# Nanobody variants against a DUF7344 domain-containing protein

The target is a DUF7344 domain-containing protein from Natrialbaceae.

Target sequence: MKNEIDDLSPLADAVSGRALDEWLGLLANREMQITLAYLYDHPKTTVNELATAIAGKTAAEEGRIAAESDYDDAYIYLYHSILPRLDDHELLEFDAEEQTVRDVDVPPAIYTVLGIGE

Starting nanobody: QVQLQESGGGLVQPGGSLRLSCAASGFTVGSEIMYWVRQAPEKGLEWVSTISAGGGKTVYKDSVKGRFTVSRDNAKNTLYLQMNSLKPEDAAQYYCATEEEGGGFELYRGQGTQVTVSS

The predicted pose of the binder on its target:
Amino acid sequence: MKNEIDDLSPLADAVSGRALDEWLGLLANREMQITLAYLYDHPKTTVNELATAIAGKTAAEEGRIAAESDYDDAYIYLYHSILPRLDDHELLEFDAEEQTVRDVDVPPAIYTVLGIGE
Amino acid sequence: QVQLQESGGGLVQPGGSLRLSCAASGFTVGSEIMYWVRQAPEKGLEWVSTISAGGGKTVYKDSVKGRFTVSRDNAKNTLYLQMNSLKPEDAAQYYCATEEEGGGFELYRGQGTQVTVSS
């Protein structure tokens, strides 16, 4: 079965109280997808570990080896944008002072839309 | 339709303070994640601070923590950056920013306001 987003009713039900368009834009971001997938497998992690995962995954998808600049760019983007946005949507818990990230009780429809898990 | 207008920059001595303002139109400041970024001569764009759409989370570049405070006034649709204990390395053009619509993570920013710290 193709992985399609033609039926968005499960997602709309799961994220009531916010515009569906906002959620679709948020979840279309590849770095946010990688972050949520990493948390699914690693319920407690750090900004550094996530930056490594994003840099490595992104470079591999582009057919190259990750450089230090890929890590630095991913770290800055995570710390200043990705993590605050995901935290604001209650998709994770971000502690900016300790630079730690923990999973939360994310509605299963979010994982289904992203193809995360079984 | 989205417009951001920064103001409040100027010349200060080391250790001084400035309060930057960012008047927004075309969207509600309190409904979007907002950023302060800066650019010094011969340097790239640098993230300074983030304030979440809900307003409960603020993030700062390490070198400005404890000296800078981001805030907003939803009634005035305005974002602020209070900068205390300014250092020469803080001198830059400062911009407020938000992410552009359409799923890309590109920043829309205003014209900026210059902060100069005497050496």

All structures and outcomes here are computed, so each verdict rests on a prediction and not on an experiment.

## The CDR1 side of the interface

Q: What happens when the binder's CDR1 takes the change Tyr35 to Ser?

A: The variant is a far poorer predicted binder than the parent, meaning the best design so far, here the starting nanobody. Tyr35 lies against the target's helical Ser81 and hydrogen bonds to it. Serine keeps a hydroxyl but probably cannot reach as far, although the variant has no reliable pose to confirm this.

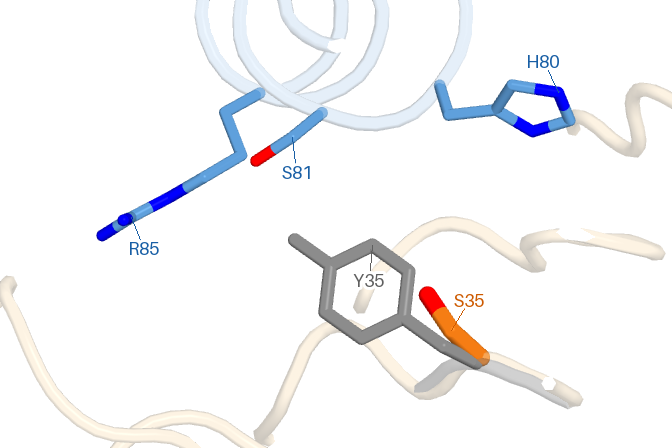
Tyr35 to Ser laid onto the parent's pose, with the old side chain gray, the new one orange, and target His80, Ser81 and Arg85 blue. Dashes in these pictures mark polar contacts in a single prediction; the text counts only contacts that most of the models share.

Q: How does Ile33 to Glu, also in CDR1, fare?

A: It gives a much poorer predicted binder. Ile33 rests against target Pro84 and Arg85, where a proline ring and an arginine's hydrocarbon stem suit a nonpolar neighbour. The glutamate's placement is uncertain, but burying its charge may cost more than any attraction to Arg85 repays.

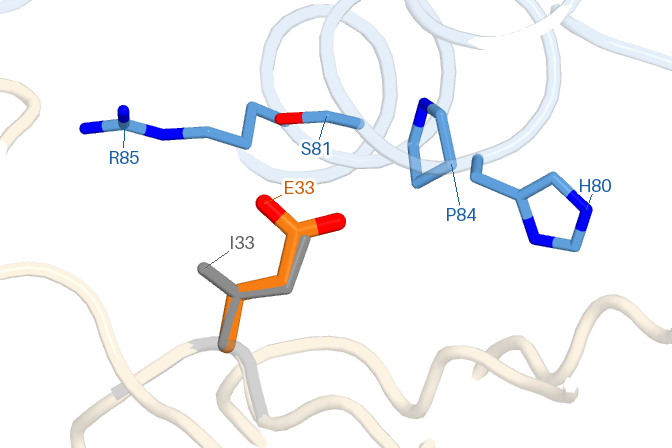
Ile33 to Glu laid onto the parent's pose, with target His80, Ser81, Pro84 and Arg85.

Q: What about Ile33 to Phe together with Tyr35 to Ser?

A: This is a far poorer predicted binder, with no dependable pose. The changes affect the binder's contacts with target Ser81, Pro84 and Arg85. Since Ser35 alone causes a large drop, the pair says little about phenylalanine at position 33.

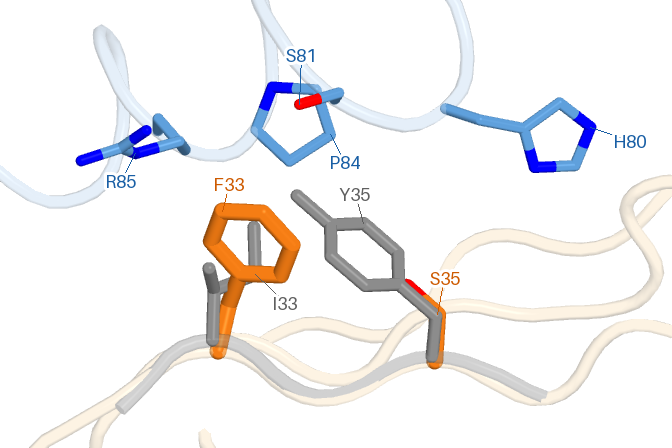
Ile33 to Phe and Tyr35 to Ser laid onto the parent's pose, with target Ser81, Pro84 and Arg85.

Q: How does Tyr35 to Glu compare with the parent?

A: It is a poorer predicted binder, though the drop is smaller than with serine. Glutamate is longer and could accept a hydrogen bond from target Ser81, yet it lacks the ring that tyrosine sets against that residue. With the pose unresolved, this remains an inference.

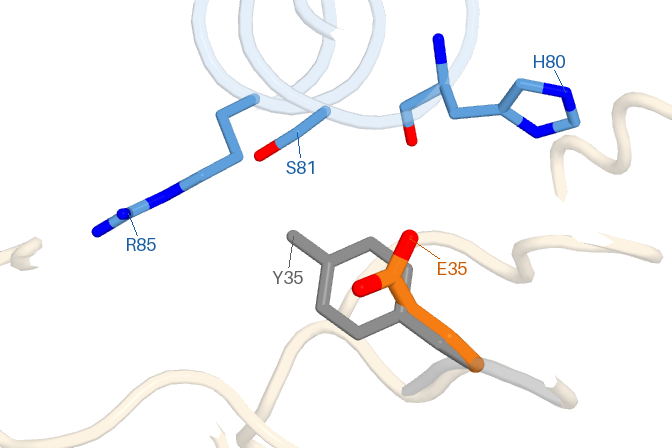
Tyr35 to Glu laid onto the parent's pose, with target His80, Ser81 and Arg85.

Q: What does Ile33 to Asp do?

A: The result is a far poorer predicted binder that cannot be placed with confidence. Aspartate offers even less nonpolar surface than glutamate for the contact with target Pro84 and Arg85. Both acids do badly, suggesting that packing matters more here than a charge opposite to the arginine's.

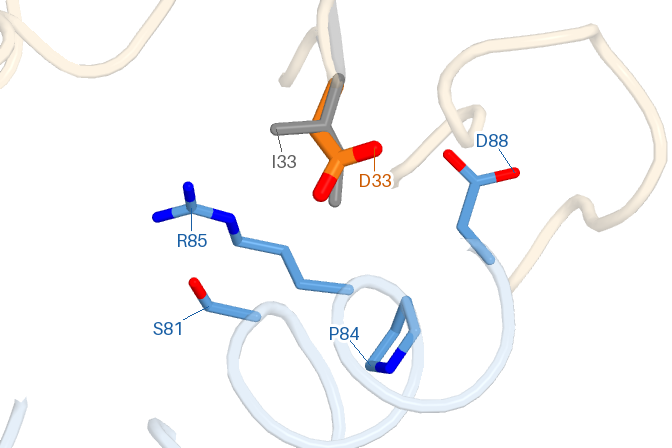
Ile33 to Asp laid onto the parent's pose, with target Ser81, Pro84, Arg85 and Asp88.

## The CDRs along the target helix

Q: What comes of two CDR2 changes, Ser52 to Thr and Val59 to Tyr?

A: Together they make a poorer predicted binder. In the parent, Ser52 meets target Asp88, while Val59 sits against target Tyr79 and His80. Threonine adds only a methyl group, whereas tyrosine adds a ring that might crowd the helix, but the pose is uncertain and neither change is isolated.

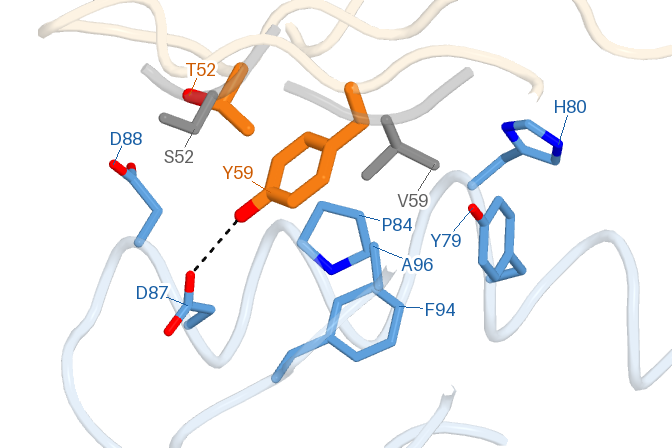
Val59 to Tyr and Ser52 to Thr, with target Tyr79, His80, Pro84 and Asp88.

Q: And Tyr35 to Asp in CDR1 with Thr50 to Phe in CDR2?

A: The variant is a much poorer predicted binder and has no settled pose. Thr50 hydrogen bonds to the backbone of target His80 and fits against His80 and Pro84. Phenylalanine is bulkier and has no hydroxyl for that bond, while Asp35 gives up the ring beside target Ser81. Either change could account for the drop.

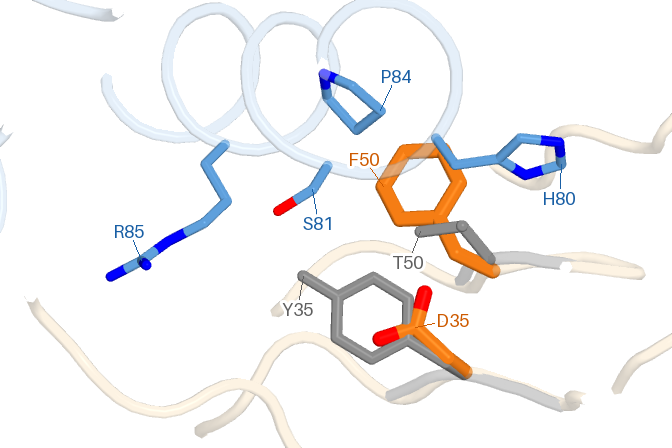
Thr50 to Phe and Tyr35 to Asp laid onto the parent's pose, with target His80, Ser81 and Pro84.

Q: How does Val59 to Tyr do alongside Glu99 to Asp in CDR3?

A: This pair yields a poorer predicted binder. Glu99 hydrogen bonds to target Ser81 and forms a salt bridge with target Arg85. Aspartate keeps the charge but is one carbon shorter, so it may not reach both. No trustworthy pose shows this, and Tyr59 may also contribute.

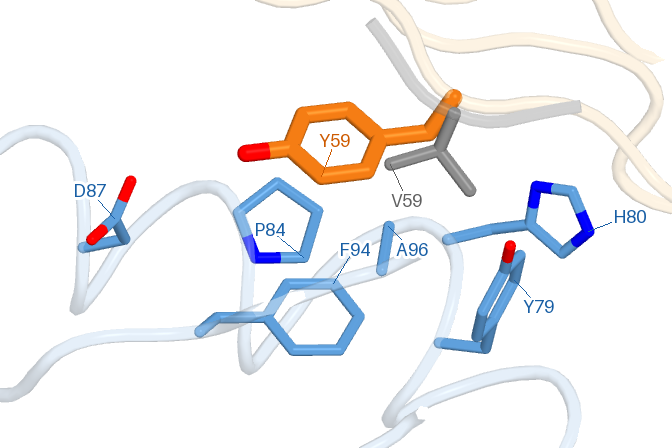
Val59 to Tyr, with target Tyr79, His80 and Pro84.

Q: What if Val59 to Tyr comes with Gly102 to Asp in CDR3?

A: That makes a far poorer predicted binder, with an unclear placement. Gly102 has no consistent contact with the target, so contacts do not explain the size of the drop. Losing glycine's flexibility could reshape CDR3, adding to any crowding by Tyr59 near target Tyr79.

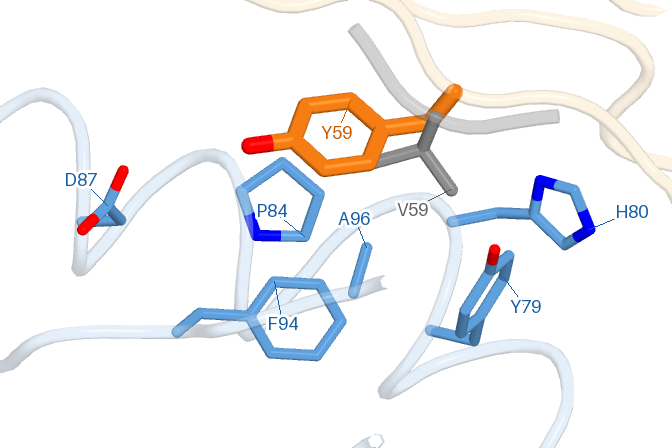
Val59 to Tyr, with target Tyr79, His80, Asp87 and Phe94.

Q: What is the effect of Phe105 to Tyr in CDR3?

A: It is a poorer predicted binder than the parent. Phe105 nestles among target Asn29, Met32, Tyr77 and Arg85. The added hydroxyl may lack room or a hydrogen bond partner there, though the modelled pose is too uncertain to tell.

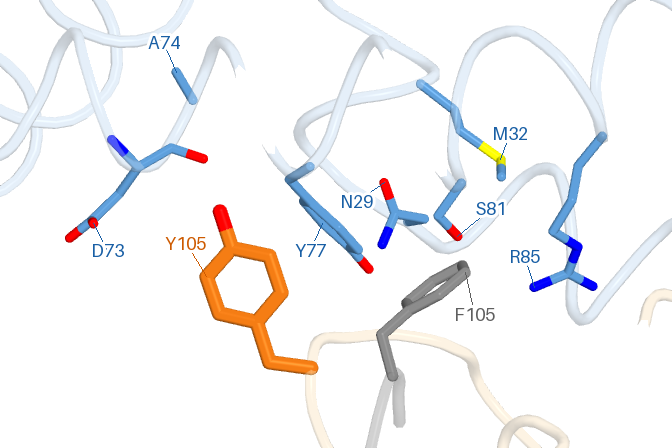
Phe105 to Tyr laid onto the parent's pose, with target Asn29, Met32, Tyr77 and Arg85.

## CDR1 and the far end of CDR2

Q: Where does Tyr35 to Glu rank when joined by Thr58 to Met in CDR2?

A: It ranks as a far poorer predicted binder, without a reliable pose. The drop exceeds that for Glu35 alone, which suggests that Met58 adds a cost. Thr58 only grazes Ala96 in a target loop, so its contacts offer little explanation.

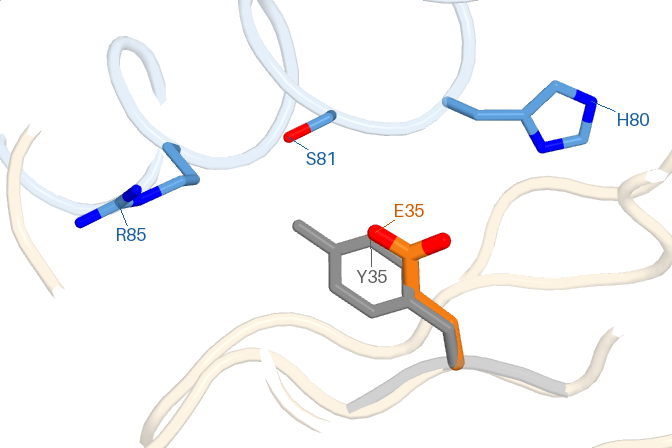
Tyr35 to Glu laid onto the parent's pose, with target His80, Ser81 and Arg85.

Q: What follows from Ile33 to Arg plus Val59 to Tyr?

A: A much poorer predicted binder results. Arginine would put a positive charge where isoleucine touches target Pro84 and the likewise positive Arg85. Repulsion is plausible, but the pose is unresolved and the effect cannot be separated from that of Tyr59.

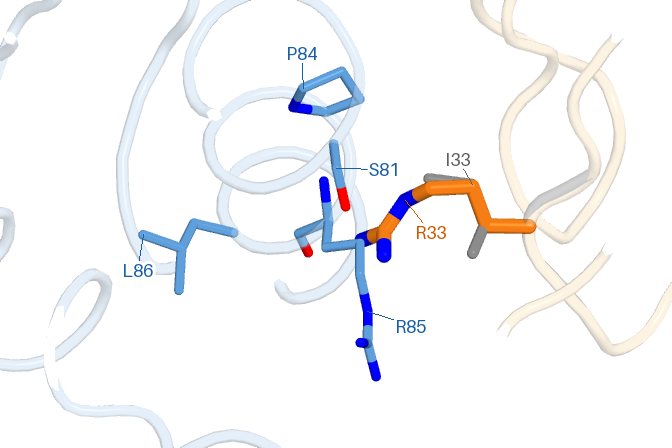
Ile33 to Arg laid onto the parent's pose, with target Ser81, Pro84 and Arg85.

Q: How about Tyr35 to Asp with Lys57 to Tyr in CDR2?

A: This variant is a far poorer predicted binder and lacks a clear pose. Lys57 forms a salt bridge with target Asp87 and hydrogen bonds to the backbone of Phe94 in a target strand. Neutral tyrosine cannot keep the salt bridge, but losing Tyr35 could explain the result by itself.

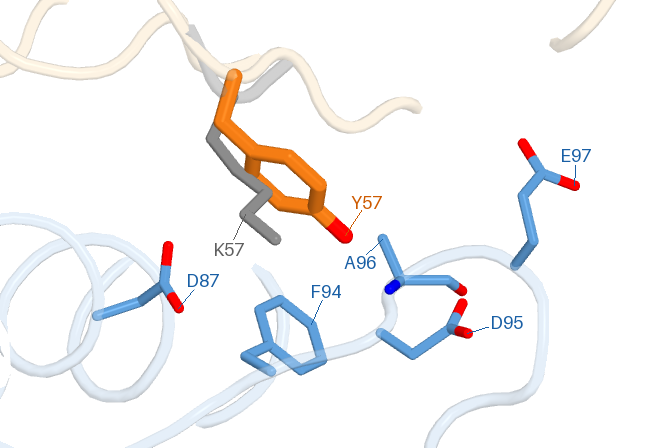
Lys57 to Tyr laid onto the parent's pose, with target Asp87, Phe94 and Ala96.

## The CDR2 turn and the surrounding contacts

Q: What does Ala53 to His in CDR2 bring?

A: It gives a poorer predicted binder. Ala53 only brushes target Asp88, so there is little direct contact to lose. The larger histidine may fit badly in the turn, but no firm pose is available to show it.

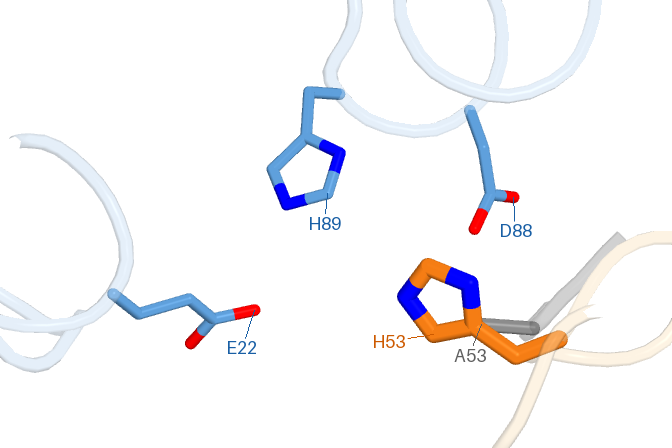
Ala53 to His, with target Glu22, Asp88 and His89.

Q: What happens with Val59 to Tyr and Glu99 to Tyr?

A: The variant is a far poorer predicted binder, and its placement is doubtful. Tyr99 removes the charge that pairs with target Arg85 and adds bulk near target Ser81. The drop is larger than when Tyr59 accompanies Asp99, consistent with a preference for an acid at binder position 99.

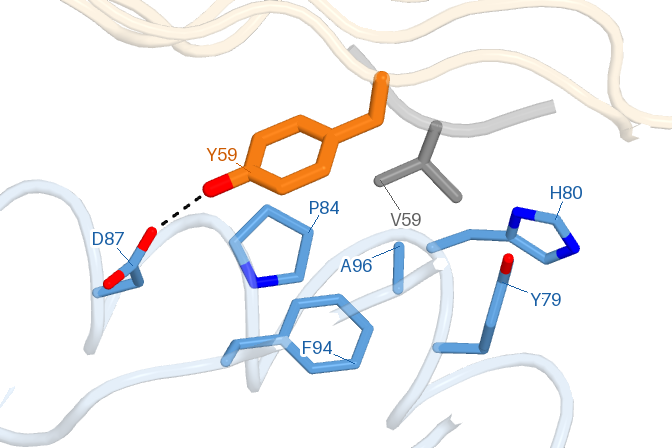
Val59 to Tyr, with target Tyr79, His80, Pro84 and Ala96.

Q: How does Ala53 to His combine with Phe105 to Leu?

A: The combination is a much poorer predicted binder, falling further than His53 alone. Branched leucine may cover target Asn29, Met32, Tyr77 and Arg85 less well than phenylalanine does. The new contacts cannot be read with confidence.

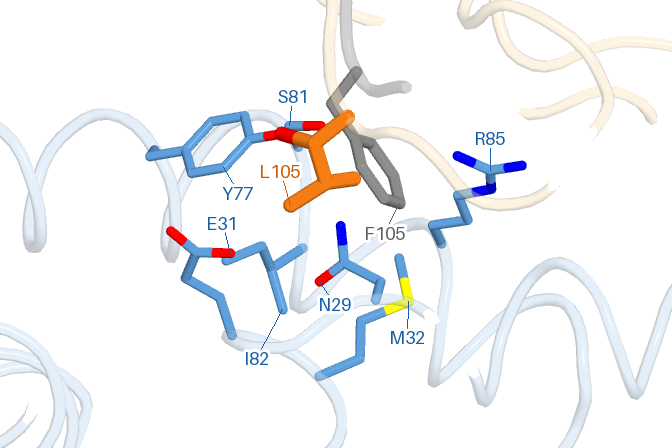
Phe105 to Leu, with target Asn29, Met32, Tyr77 and Arg85.

Q: What is the effect of Gly54 to Arg in CDR2?

A: The variant is a better predicted binder and becomes the parent. Gly54 scarcely meets target Asp88. Arg54 lies against that residue, hydrogen bonds to it through its own backbone, and also bonds to the Asp88 backbone. It further forms a salt bridge with Glu90 in the adjoining target loop. A long, positive side chain appears to suit this acidic patch at the end of the helix.

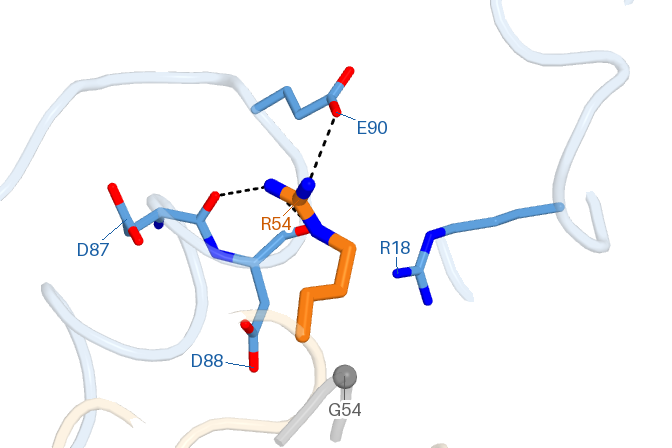
Gly54 to Arg, with target Asp87, Asp88 and Glu90.

Q: With Arg54 in place, what comes of Ile33 to Met and Ser52 to Thr?

A: They produce a better predicted binder, and both are carried forward. Ser52 makes only glancing contact with target Asp88 in this parent, whereas Thr52 hydrogen bonds to it and fits against both Asp88 and Pro84. Met33 keeps isoleucine's contact with target Arg85, though not with Pro84.

Elsewhere, the binder's Gly55 gains a backbone hydrogen bond to target Asp88, and its Val59 shifts from target His80 to Pro84. Binder Thr50 loses touch with Pro84, and Arg54 loses its salt bridge to target Glu90. Threonine's methyl and hydroxyl offer a plausible reason for the gain, but neither change is tested alone. Thr52 also appears in a poorer variant, with Tyr59 and without Arg54, so its company seems to matter.

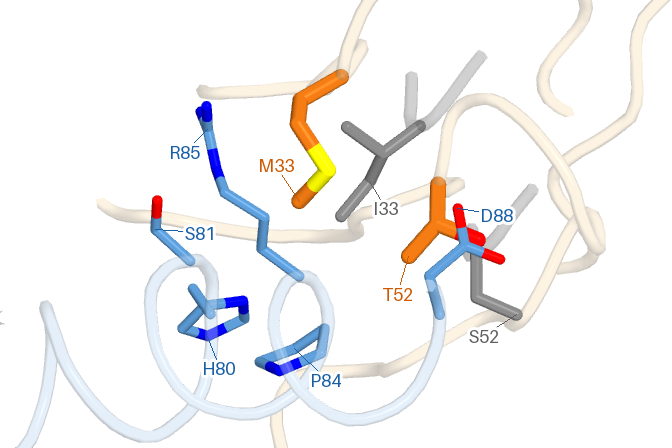
Ile33 to Met and Ser52 to Thr, with target Pro84, Arg85 and Asp88.

Q: How do Gly55 to Arg in CDR2 and Phe105 to Met in CDR3 fare?

A: This variant is a better predicted binder than its parent, and both changes are kept. Arg55 retains the backbone hydrogen bond to target Asp88, lies along Asp87 and Asp88, and bonds to the Asp87 backbone. It also forms salt bridges with target Asp87 and with Glu93 on the nearby strand.

Phe105 touches target Tyr77 and Ser81 in this parent, while the flexible, unbranched Met105 touches Asp73 and Tyr77. The new charge pairing is an attractive explanation, but the credit cannot be divided between the two changes.

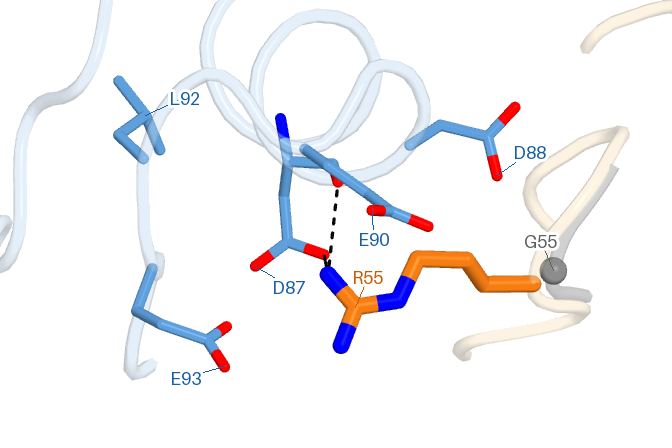
Gly55 to Arg, with target Asp87, Asp88, Glu90 and Glu93.

## The whole interface

The best design of the series carries Ile33 to Met, Ser52 to Thr, Gly54 to Arg, Gly55 to Arg and Phe105 to Met. It is a far better predicted binder than the starting nanobody, and its interface is modelled with confidence.

Final nanobody: QVQLQESGGGLVQPGGSLRLSCAASGFTVGSEMMYWVRQAPEKGLEWVSTITARRGKTVYKDSVKGRFTVSRDNAKNTLYLQMNSLKPEDAAQYYCATEEEGGGMELYRGQGTQVTVSS

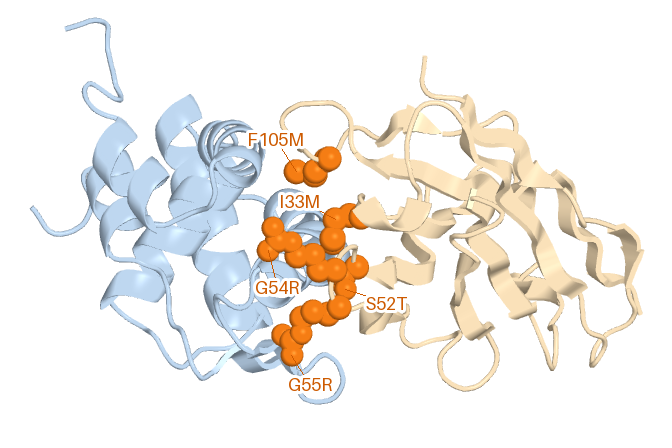
The whole final complex, with the target pale blue, the binder pale orange, and side chains that differ from the start as orange spheres.

The predictions favor a binder that fits closely along the target's helical stretch from Asp73 to His89. At the centre, they favor tyrosine at binder position 35 against target Ser81, and glutamate at 99 to reach Ser81 and Arg85. Small hydroxyl side chains sit alongside, with binder Thr50 bonding to target His80 and Thr52 to target Asp88. The unchanged framework adds support: Trp47 covers target Ile76, Tyr77, His80 and Ser81, and Lys65 reaches target Tyr79 and Glu97.

Toward the target's acidic patch, the predictions favor long, positive side chains in CDR2. Binder Arg55 and Lys57 pair with target Asp87, and Arg55 also with Glu93. Arg54 is the only change shown to help on its own. Its contact with target Asp88 persists, although its salt bridge in the final model is to target Glu22 instead of Glu90. Nonpolar side chains suit binder position 33 against target Pro84 and Arg85, position 59 against Tyr79, and position 105 against Tyr77.

On the evidence of single changes, the predictions disfavor acids at binder position 33, serine or glutamate at 35, histidine at 53 and tyrosine at 105. Tyrosine at 59 is also worth avoiding, with less certainty: it is never tested alone, but every variant carrying it is a poorer predicted binder.